Biochemist: The target is a macro domain containing protein: MITTLAENEVFIAGTNMNGHHYGGAAAQAHRDFGLVWGIPEGLSGQTYAFPTLEREMTKRGTKALERSRDRLYETARALPEKTFLLTPVGMGIAGYSYDEIAPLFVNLPDNIKKVGWNQYADQSQEIINRKVREIEG

The starting binder is an antibody Fv: VH: DVKLVESGGGLVKLGGSLKLSCAASGFTISSYIMSWVRQTPEKRLELVATIYKSSALKYHPDTMKGRFTISRDNAKNTLYLQMSSLKSEDTALYYCARGISDNSPIAGYWGQGTTLTVSS VL: DVVMTQTPLSLPVSLGDPASISCRSSQSHVNSDDDDLLHWYLQKPGQSPKLLIYKASNRFSGVPDKFSGSGSGTDFTLKISRVEAEDQGVYFCSQMDGPSTTFGGGTKLEIK

Modelled complex:
């Protein structure tokens, strides 16, 4: 669990499209890192809100998640001095599986750093290996 | 066939507590979004609580927060509503409902309901 | 707070005639796909509510094509092409606003 942030660090928190940060990483970000209530997506204080749930609190479709991923990457590339801490968004209270989320975050910008994924270490390495084989083959 | 059977209703004093149950058959309760909806004596329908596929994700309207808790027991295929600090306005017929699909909160399947009466 | 207004409150209809029920909400609510989150239910006497139409115009499984929904934004209509005795009951609209749901006050349809 991330409890403090260096000045240049940005905490990526899974959110819902209402921007109602009731629990999980979003509640922590709202409490501790400057995530403003009502902001569902983007920079807020030392956080980046990454929406994984629709307003009706259902899972978002793959295309919607990919559009949000692209906006995150664009933001990170525009701020190379910041380090974005990517937690396993959606795999907490939103209930996404590893296989639903891990393929979303391919080709990470250099300044996005996975944090808290070590419980999925074997699965993460196999997903990466599979993707590399697909690109090279 | 989808079937929902509510039970546990009854007469309860003001400020009391009661737990409602909803036995589900024909589907796996953990695979769907489930809700409780009540119908007041004036016949108005009100959402009481929703539990999502992730059981940690729940919704309660502000008037129910702190007093009502939705939960489920996947081994028993049963949904629950724990109610406390009951008020006279909680008197209603309580329905259990299931979403129309595994990622939908739209109530497509309803039980027959169980009645709660809160007496002063 | 969403306010849902159904009209009429009571709708006496001759057997075989069409019927039309209106639902107006104080706010427009759509999802990320621009689907209106407005739904219609029928509660027959002594029964639980049954879903008829979801997302303004989609008929739920097993619902006859005599029922149709239309509208968008804040104004929605349920139509019944030919009313039969088994269509009697109270029709409710409902609208989702995020995780919350508001139901209309109902329209009682009776054969006169």
């Amino acid at each position: 669990m991330i409890t403090t942030l260096a000045e240049n660090e940005v905490f990526i928190a899974g959110t819902n499209m209402n921007g109602h940060h009731y629990g999980g990483a979003a509640a922590q970000a709202h409490r501790d890192f400057g995530l403003v209530w009502g902001i569902p997506e983007g920079l807020s204080g030392q956080t980046y809100a990454f929406p994984t749930l629709e307003r009706e609190m259902t899972k978002r479709g793959t295309k919607a998640l990919e559009r949000s991923r692209d906006r995150l990457y664009e933001t990170a590339r525009a701020l190379p001095e910041k380090t974005f801490l990517l937690t396993p968004v959606g795999m907490g209270i939103a209930g996404y599986s590893y296989d639903e989320i891990a393929p979303l975050f391919v080709n990470l910008p250099d300044n996005i750093k996975k944090v808290g994924w070590n419980q999925y270490a074997d699965q993460s390495q196999e997903i990466i290996n599979r993707k590399v084989r697909e690109i090279e083959g | 066939d989808v079937k929902l059977v509510e039970s546990g209703g009854g007469l309860v004093k003001l400020g009391g507590s009661l737990k409602l149950s909803c036995a589900a058959s024909g589907f796996t309760i953990s695979s769907y979004i489930m809700s409780w909806v009540r119908q007041t004596p004036e016949k108005r329908l009100e959402l009481v609580a929703t539990i999502y596929k992730s059981s940690a994700l729940k919704y309660h309207p502000d008037t129910m927060k702190g007093r009502f808790t939705i939960s489920r027991d996947n081994a028993k295929n049963t949904l629950y509503l724990q109610m406390s600090s009951l008020k006279s306005e909680d008197t209603a017929l309580y329905y259990c409902a299931r979403g129309i699909s595994d990622n939908s909160p739209i109530a497509g399947y309803w039980g027959q309901g169980t009645t709660l009466t809160v007496s002063s | 707070d969403v306010v849902m207004t159904q009209t009429p409150l009571s709708l006496p209809v001759s057997l075989g005639d069409p019927a039309s029920i209106s639902c107006r909400s104080s706010q427009s609510h759509v999802n990320s796909d621009d689907d209106d989150l407005l739904h219609w239910y029928l509660q027959k006497p002594g029964q639980s509510p049954k879903l008829l139409i979801y997302k303004a115009s989609n008929r739920f499984s097993g619902v006859p094509d005599k029922f149709s929904g239309s509208g968008s934004g804040t104004d929605f209509t349920l139509k019944i092409s030919r009313v039969e005795a088994e269509d009697q009951g109270v029709y409710f609209c409902s609208q989702m606003d995020g995780p919350s749901t508001t139901f209309g006050g109902g329209t009682k349809l009776e054969i006169k």

Where do they meet?

Structural biologist: Mainly along the target's loop from E54 to G61. I number each chain sequentially, with HC for the binder's heavy chain and LC for its light; residues without either label are the target's. HC Y52, HC L57 and LC P99 lie against M57, while HC N103 and HC P105 cover the stretch from E56 to K59. LC S32 hydrogen-bonds to E54, and LC D97 forms a salt bridge with R55. These structures and outcomes are all model predictions, and experiments might disagree.

Biochemist: Which way does predicted affinity move with LC D97->N + LC G98->D?

Structural biologist: Downward, so the start remains the best design so far. In CDR-L3, LC D97 pairs with R55, and LC G98 grazes N18, R55 and E56. The variant cannot be placed reliably. Moving the negative charge one position along may sacrifice the salt bridge and crowd E56 with another acid.

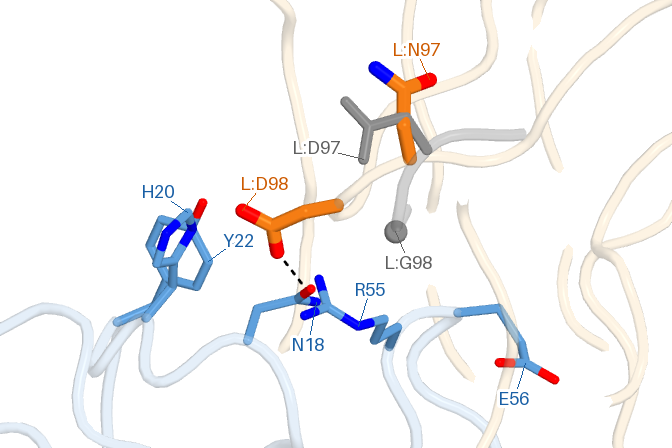
LC D97->N + LC G98->D near target N18, H20, Y22, R55 and E56, with old side chains gray, new ones orange and target residues blue. Dashes in these pictures mark polar contacts in a single prediction; only those that persist from model to model count as bonds in the text.

Biochemist: How do you evaluate HC S101->N + LC P99->M?

Structural biologist: Predicted affinity increases, and both swaps are carried forward. HC position 101 has no stable contact either way, and methionine at LC 99 rests against M57 as proline did. Elsewhere, LC S32 gains hydrogen bonds to E54, R60 and R67, while HC S54 loses its bond to the I93 backbone. The binder may settle differently, but neither swap can be credited alone.

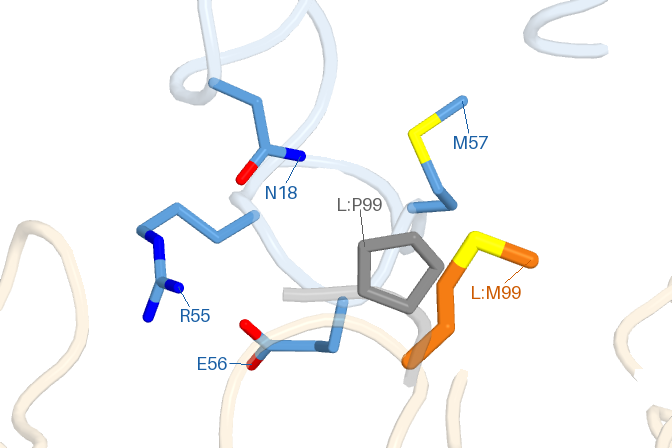
LC P99->M with target N18, R55, E56 and M57.

Biochemist: With HC Y52->K + LC M99->V, would the binder hold on more firmly?

Structural biologist: No, it is predicted to hold far less firmly, and no dependable pose emerges. Both original residues touch M57. Replacing an aromatic ring with a charge and shortening the methionine plausibly spoils that hydrophobic patch.

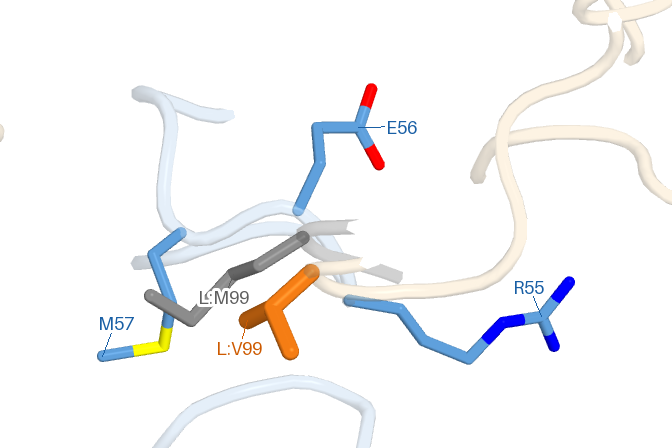
LC M99->V with target R55, E56 and M57.

Biochemist: Would HC K53->S + LC N31->H hurt the grip?

Structural biologist: Yes, the predicted weakening is large, and the pose becomes uncertain. HC K53 has no lasting contact in the best design so far, whereas LC N31 in CDR-L1 sits against E54. A bulkier ring might fit poorly there, though this round cannot separate the swaps.

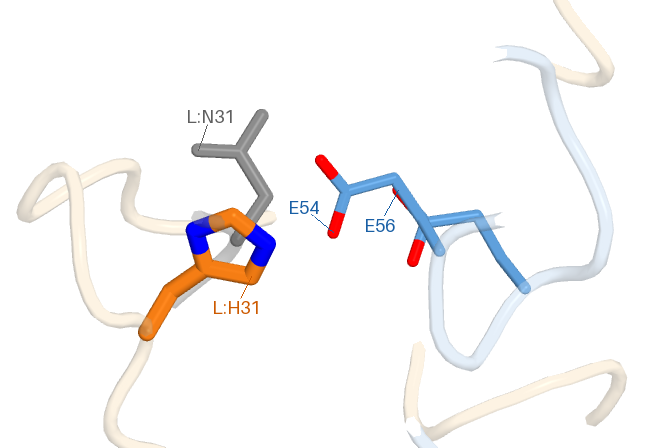
LC N31->H, laid onto the earlier design's pose, with target E54 and E56.

Biochemist: Where does LC M96->H + LC T101->L take the affinity?

Structural biologist: Upward in the predictions, making this the best design so far. Neither position makes steady contact with the target, before or after. Yet LC H29 now leans on R55 and hydrogen-bonds to R55 and E56. I infer an indirect effect, perhaps with CDR-L3 helping to position CDR-L1.

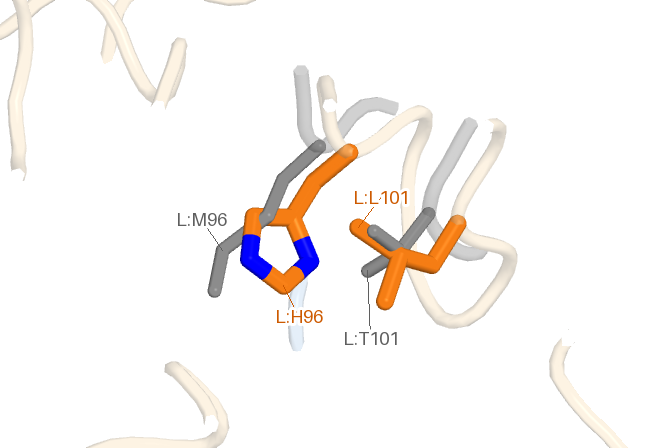
LC M96->H + LC T101->L, with no target residue close enough to be drawn.

Biochemist: Then what is the effect of LC H29->V?

Structural biologist: Predicted affinity decreases. Valine's side chain cannot make histidine's hydrogen bonds and only brushes R55, and the LC D97 salt bridge disappears too. LC N31, LC S32 and LC D33 pick up contacts with E56, M17 and E54 respectively, but apparently these do not compensate.

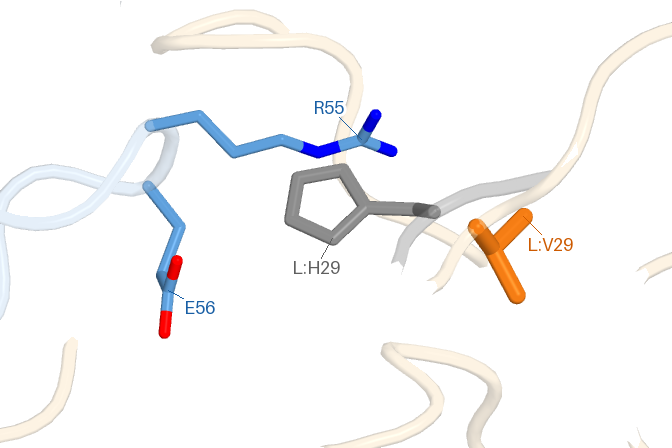
LC H29->V with target R55 and E56.

Biochemist: Would LC S32->E give a firmer hold?

Structural biologist: No, a much weaker one is predicted, with no trustworthy placement. This serine bonds to E54 and R67 through its backbone, and to E54 and R60 through its hydroxyl. Glutamate might seem suited to the arginines, but it is probably too long for this network, and it brings a like charge to E54.

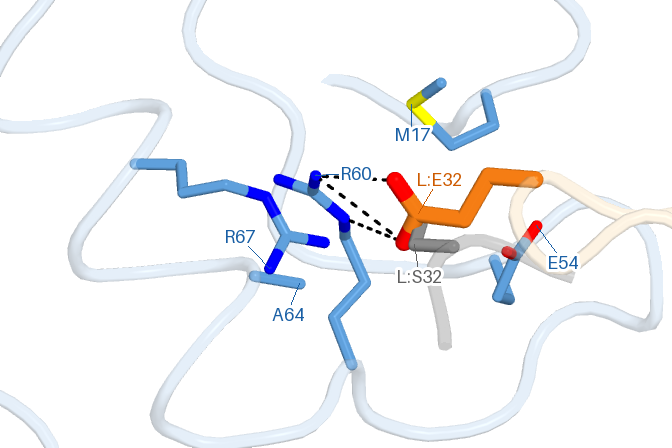
LC S32->E with target M17, E54, R60, A64 and R67.

Biochemist: Does HC I33->T + LC S28->V harm binding?

Structural biologist: Yes, severely in the model, which no longer settles on a pose. HC I33 in CDR-H1 only skims T58, and LC S28 only skims R55. Such faint contacts do not explain so large a loss.

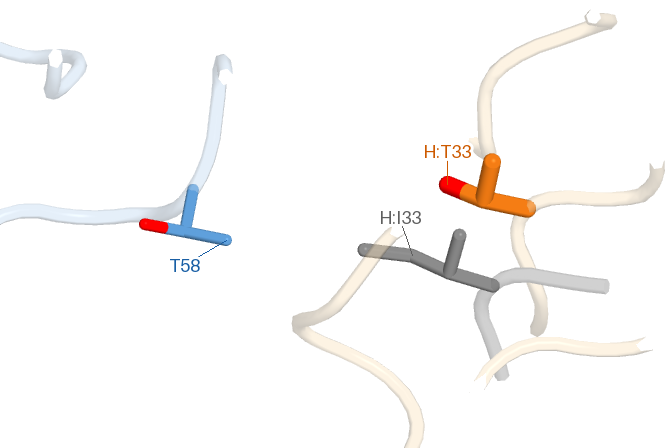
HC I33->T with target T58.

Biochemist: In which direction does LC N31->K move things?

Structural biologist: Predicted affinity goes sharply downward, and the pose is unreliable. Asparagine sits against E54, so lysine could in principle offer a salt bridge. Together with the earlier histidine variant, this suggests that a compact side chain matters more here than a complementary charge.

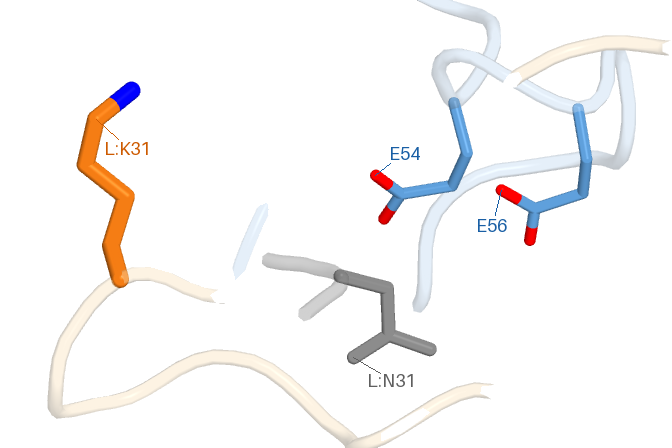
LC N31->K, laid onto the earlier design's pose, with target E54 and E56.

Biochemist: What is your assessment of LC L37->N?

Structural biologist: Computed affinity decreases greatly. Leucine presses against E56; asparagine hydrogen-bonds to it instead, but LC H29 loses its contacts with R55 and E56. The leucine may hold this part of the interface in shape, which a new hydrogen bond does not make up for.

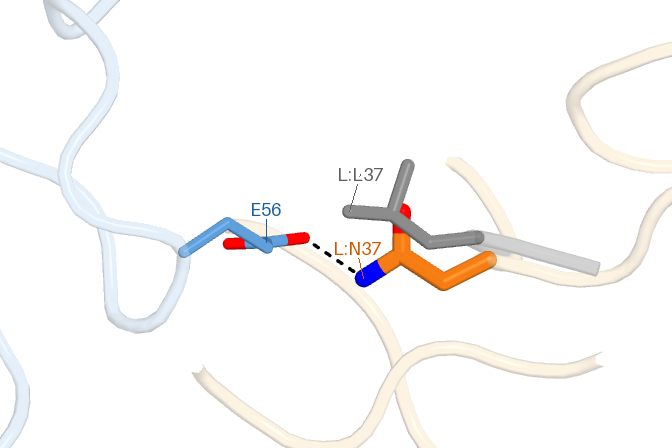
LC L37->N with target E56.

Biochemist: Would the binder hold tighter with HC L57->V + HC S104->P?

Structural biologist: No, far more loosely by prediction, with no clear pose. HC L57 in CDR-H2 contacts M57, and HC S104 lightly touches T58. Valine may fall short of the methionine, or proline may distort CDR-H3, or both.

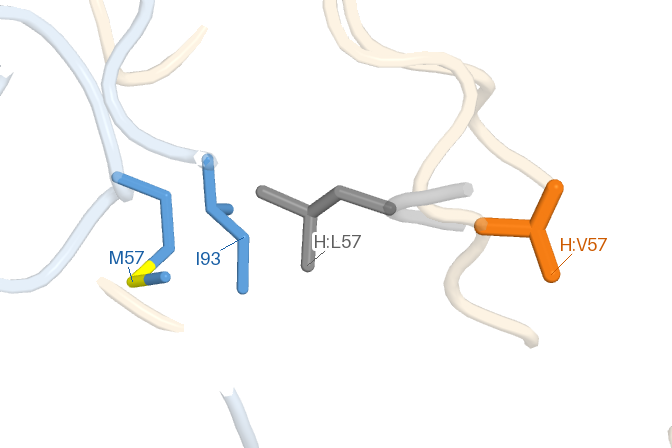
HC L57->V, laid onto the earlier design's pose, with target M57 and I93.

Biochemist: Would HC N103->Y weaken the grip?

Structural biologist: Yes, it is expected to weaken badly, and the variant finds no convincing position. This CDR-H3 asparagine nestles against T58 and K59 and hydrogen-bonds to the K59 backbone. Tyrosine is probably too large to keep that close approach.

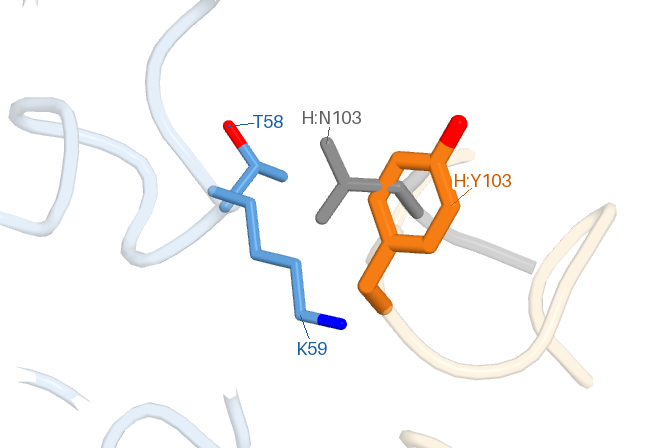
HC N103->Y with target T58 and K59.

Biochemist: Which way does affinity go with HC P105->V?

Structural biologist: Upward, as computed, and this becomes the best design so far. In the preceding design proline lies against T58; valine lies against E56 instead. It keeps the position small and hydrophobic while lifting proline's backbone constraint, which may let CDR-H3 fit the target loop more closely.

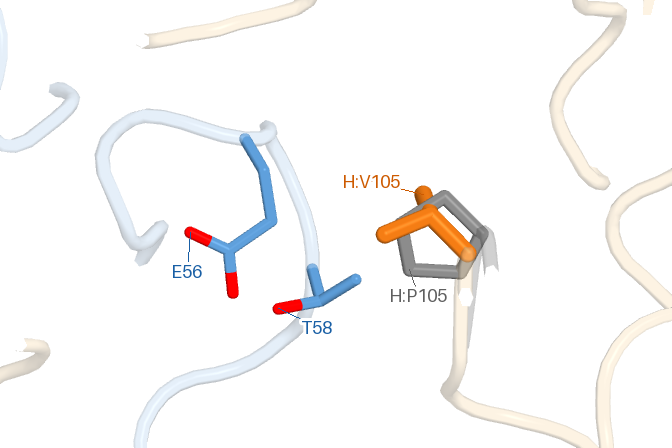
HC P105->V with target E56 and T58.

Biochemist: How does HC S54->D + LC L37->Q affect affinity?

Structural biologist: The predicted affinity decreases. Aspartate gives up the serine's marginal contact with I93, and glutamine scarcely reaches E56, where leucine fits snugly. That agrees with a preference for hydrophobic packing at LC 37, although the aspartate may share responsibility.

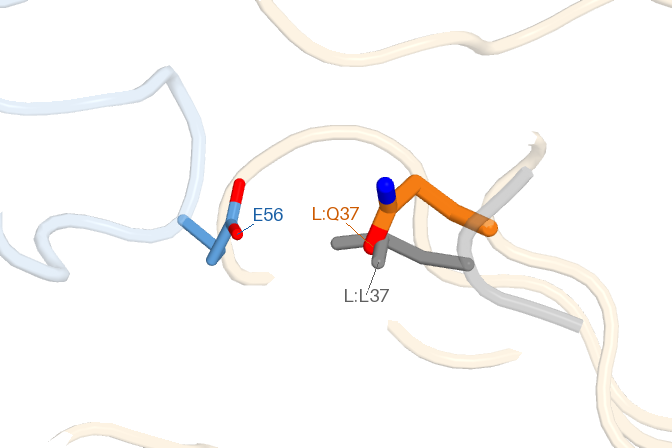
LC L37->Q with target E56.

Biochemist: Would HC Y52->I + LC D97->G make the hold firmer?

Structural biologist: No, less firm in the model. By now HC Y52 both touches M57 and hydrogen-bonds to the E56 backbone; isoleucine merely brushes E56. Glycine cannot keep the salt bridge to R55, and LC H29 loses its packing against R55 and its bond to E56. HC K53 no longer sits near the like-charged K59, but any relief seems outweighed.

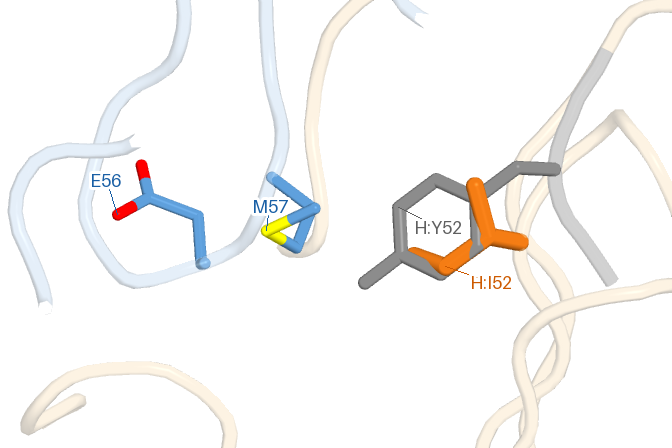
HC Y52->I with target E56 and M57.

Biochemist: Does LC H29->N + LC M99->K hurt the grip?

Structural biologist: Yes, weaker binding is predicted. Asparagine hydrogen-bonds to R55 but lacks histidine's packing there and its bond to E56. Lysine makes no stable contact where methionine covers E56 and M57, and the LC D97 salt bridge goes as well. LC H96 now touches E56 and the LC G98 backbone bonds to N18, apparently too little in exchange.

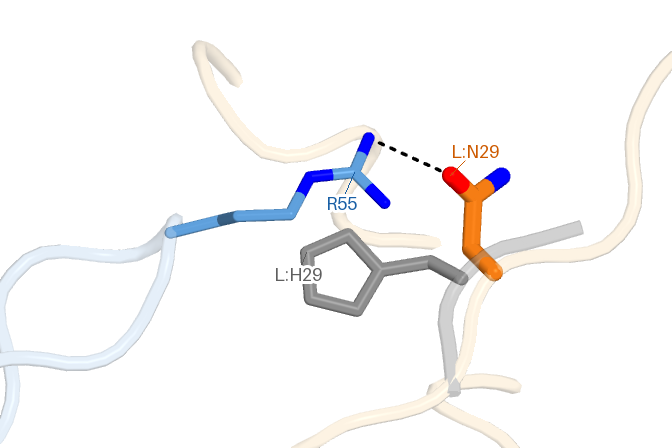
LC H29->N with target R55, the old binder laid onto the new pose.

Biochemist: And which direction with LC S32->L + LC L37->N?

Structural biologist: Steeply downward in the predictions. Leucine at LC 32 keeps none of serine's hydrogen bonds to E54, R60 and R67, and asparagine at LC 37 hardly meets E56. LC H29 again loses its hold on R55 and E56. Since LC L37->N is very unfavorable alone, the leucine's share is uncertain.

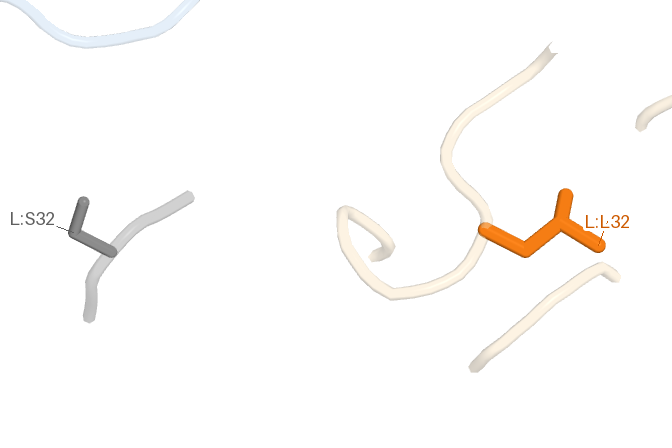
LC S32->L, the old binder laid onto the new pose, with no target residue close enough to be drawn.

Biochemist: Which design comes out best overall?

Structural biologist: The one combining HC S101->N + HC P105->V + LC M96->H + LC P99->M + LC T101->L. It is predicted to bind far better than the start, with a confidently modelled interface.

Its sequence is: VH: DVKLVESGGGLVKLGGSLKLSCAASGFTISSYIMSWVRQTPEKRLELVATIYKSSALKYHPDTMKGRFTISRDNAKNTLYLQMSSLKSEDTALYYCARGINDNSVIAGYWGQGTTLTVSS VL: DVVMTQTPLSLPVSLGDPASISCRSSQSHVNSDDDDLLHWYLQKPGQSPKLLIYKASNRFSGVPDKFSGSGSGTDFTLKISRVEAEDQGVYFCSQHDGMSLTFGGGTKLEIK

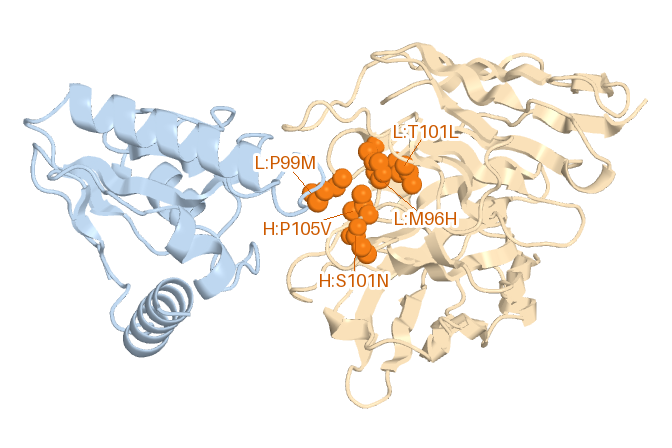
The whole final complex, with the target pale blue, the binder pale orange and side chains that differ from the start as orange spheres.

Biochemist: So what does this target want from a binder?

Structural biologist: The predictions favor hydrophobic cover over E56 and M57, surrounded by well-fitted polar contacts. HC Y52, HC L57 and LC M99 surround M57, with the tyrosine also bonding to the E56 backbone, while LC L37, LC M99 and HC V105 lie against E56.

On the polar side, they favor an acid at LC 97 for R55, and histidine at LC 29 to touch R55 and bond to E56. A small hydroxyl side chain at LC 32 suits the meeting point of E54, R60 and R67, with LC D33 pairing with R67. Compact asparagines suit LC 31 beside E54 and HC 103 at the K59 backbone. Positions without steady contact deserve attention too, as the pair at LC 96 and LC 101 suggests.

They disfavor larger side chains at LC 31, LC 32 and HC 103, and polar amides at LC 37. Less certainly, because those swaps come in pairs, they also argue against removing the acid at LC 97 and against lysines or shorter side chains around M57.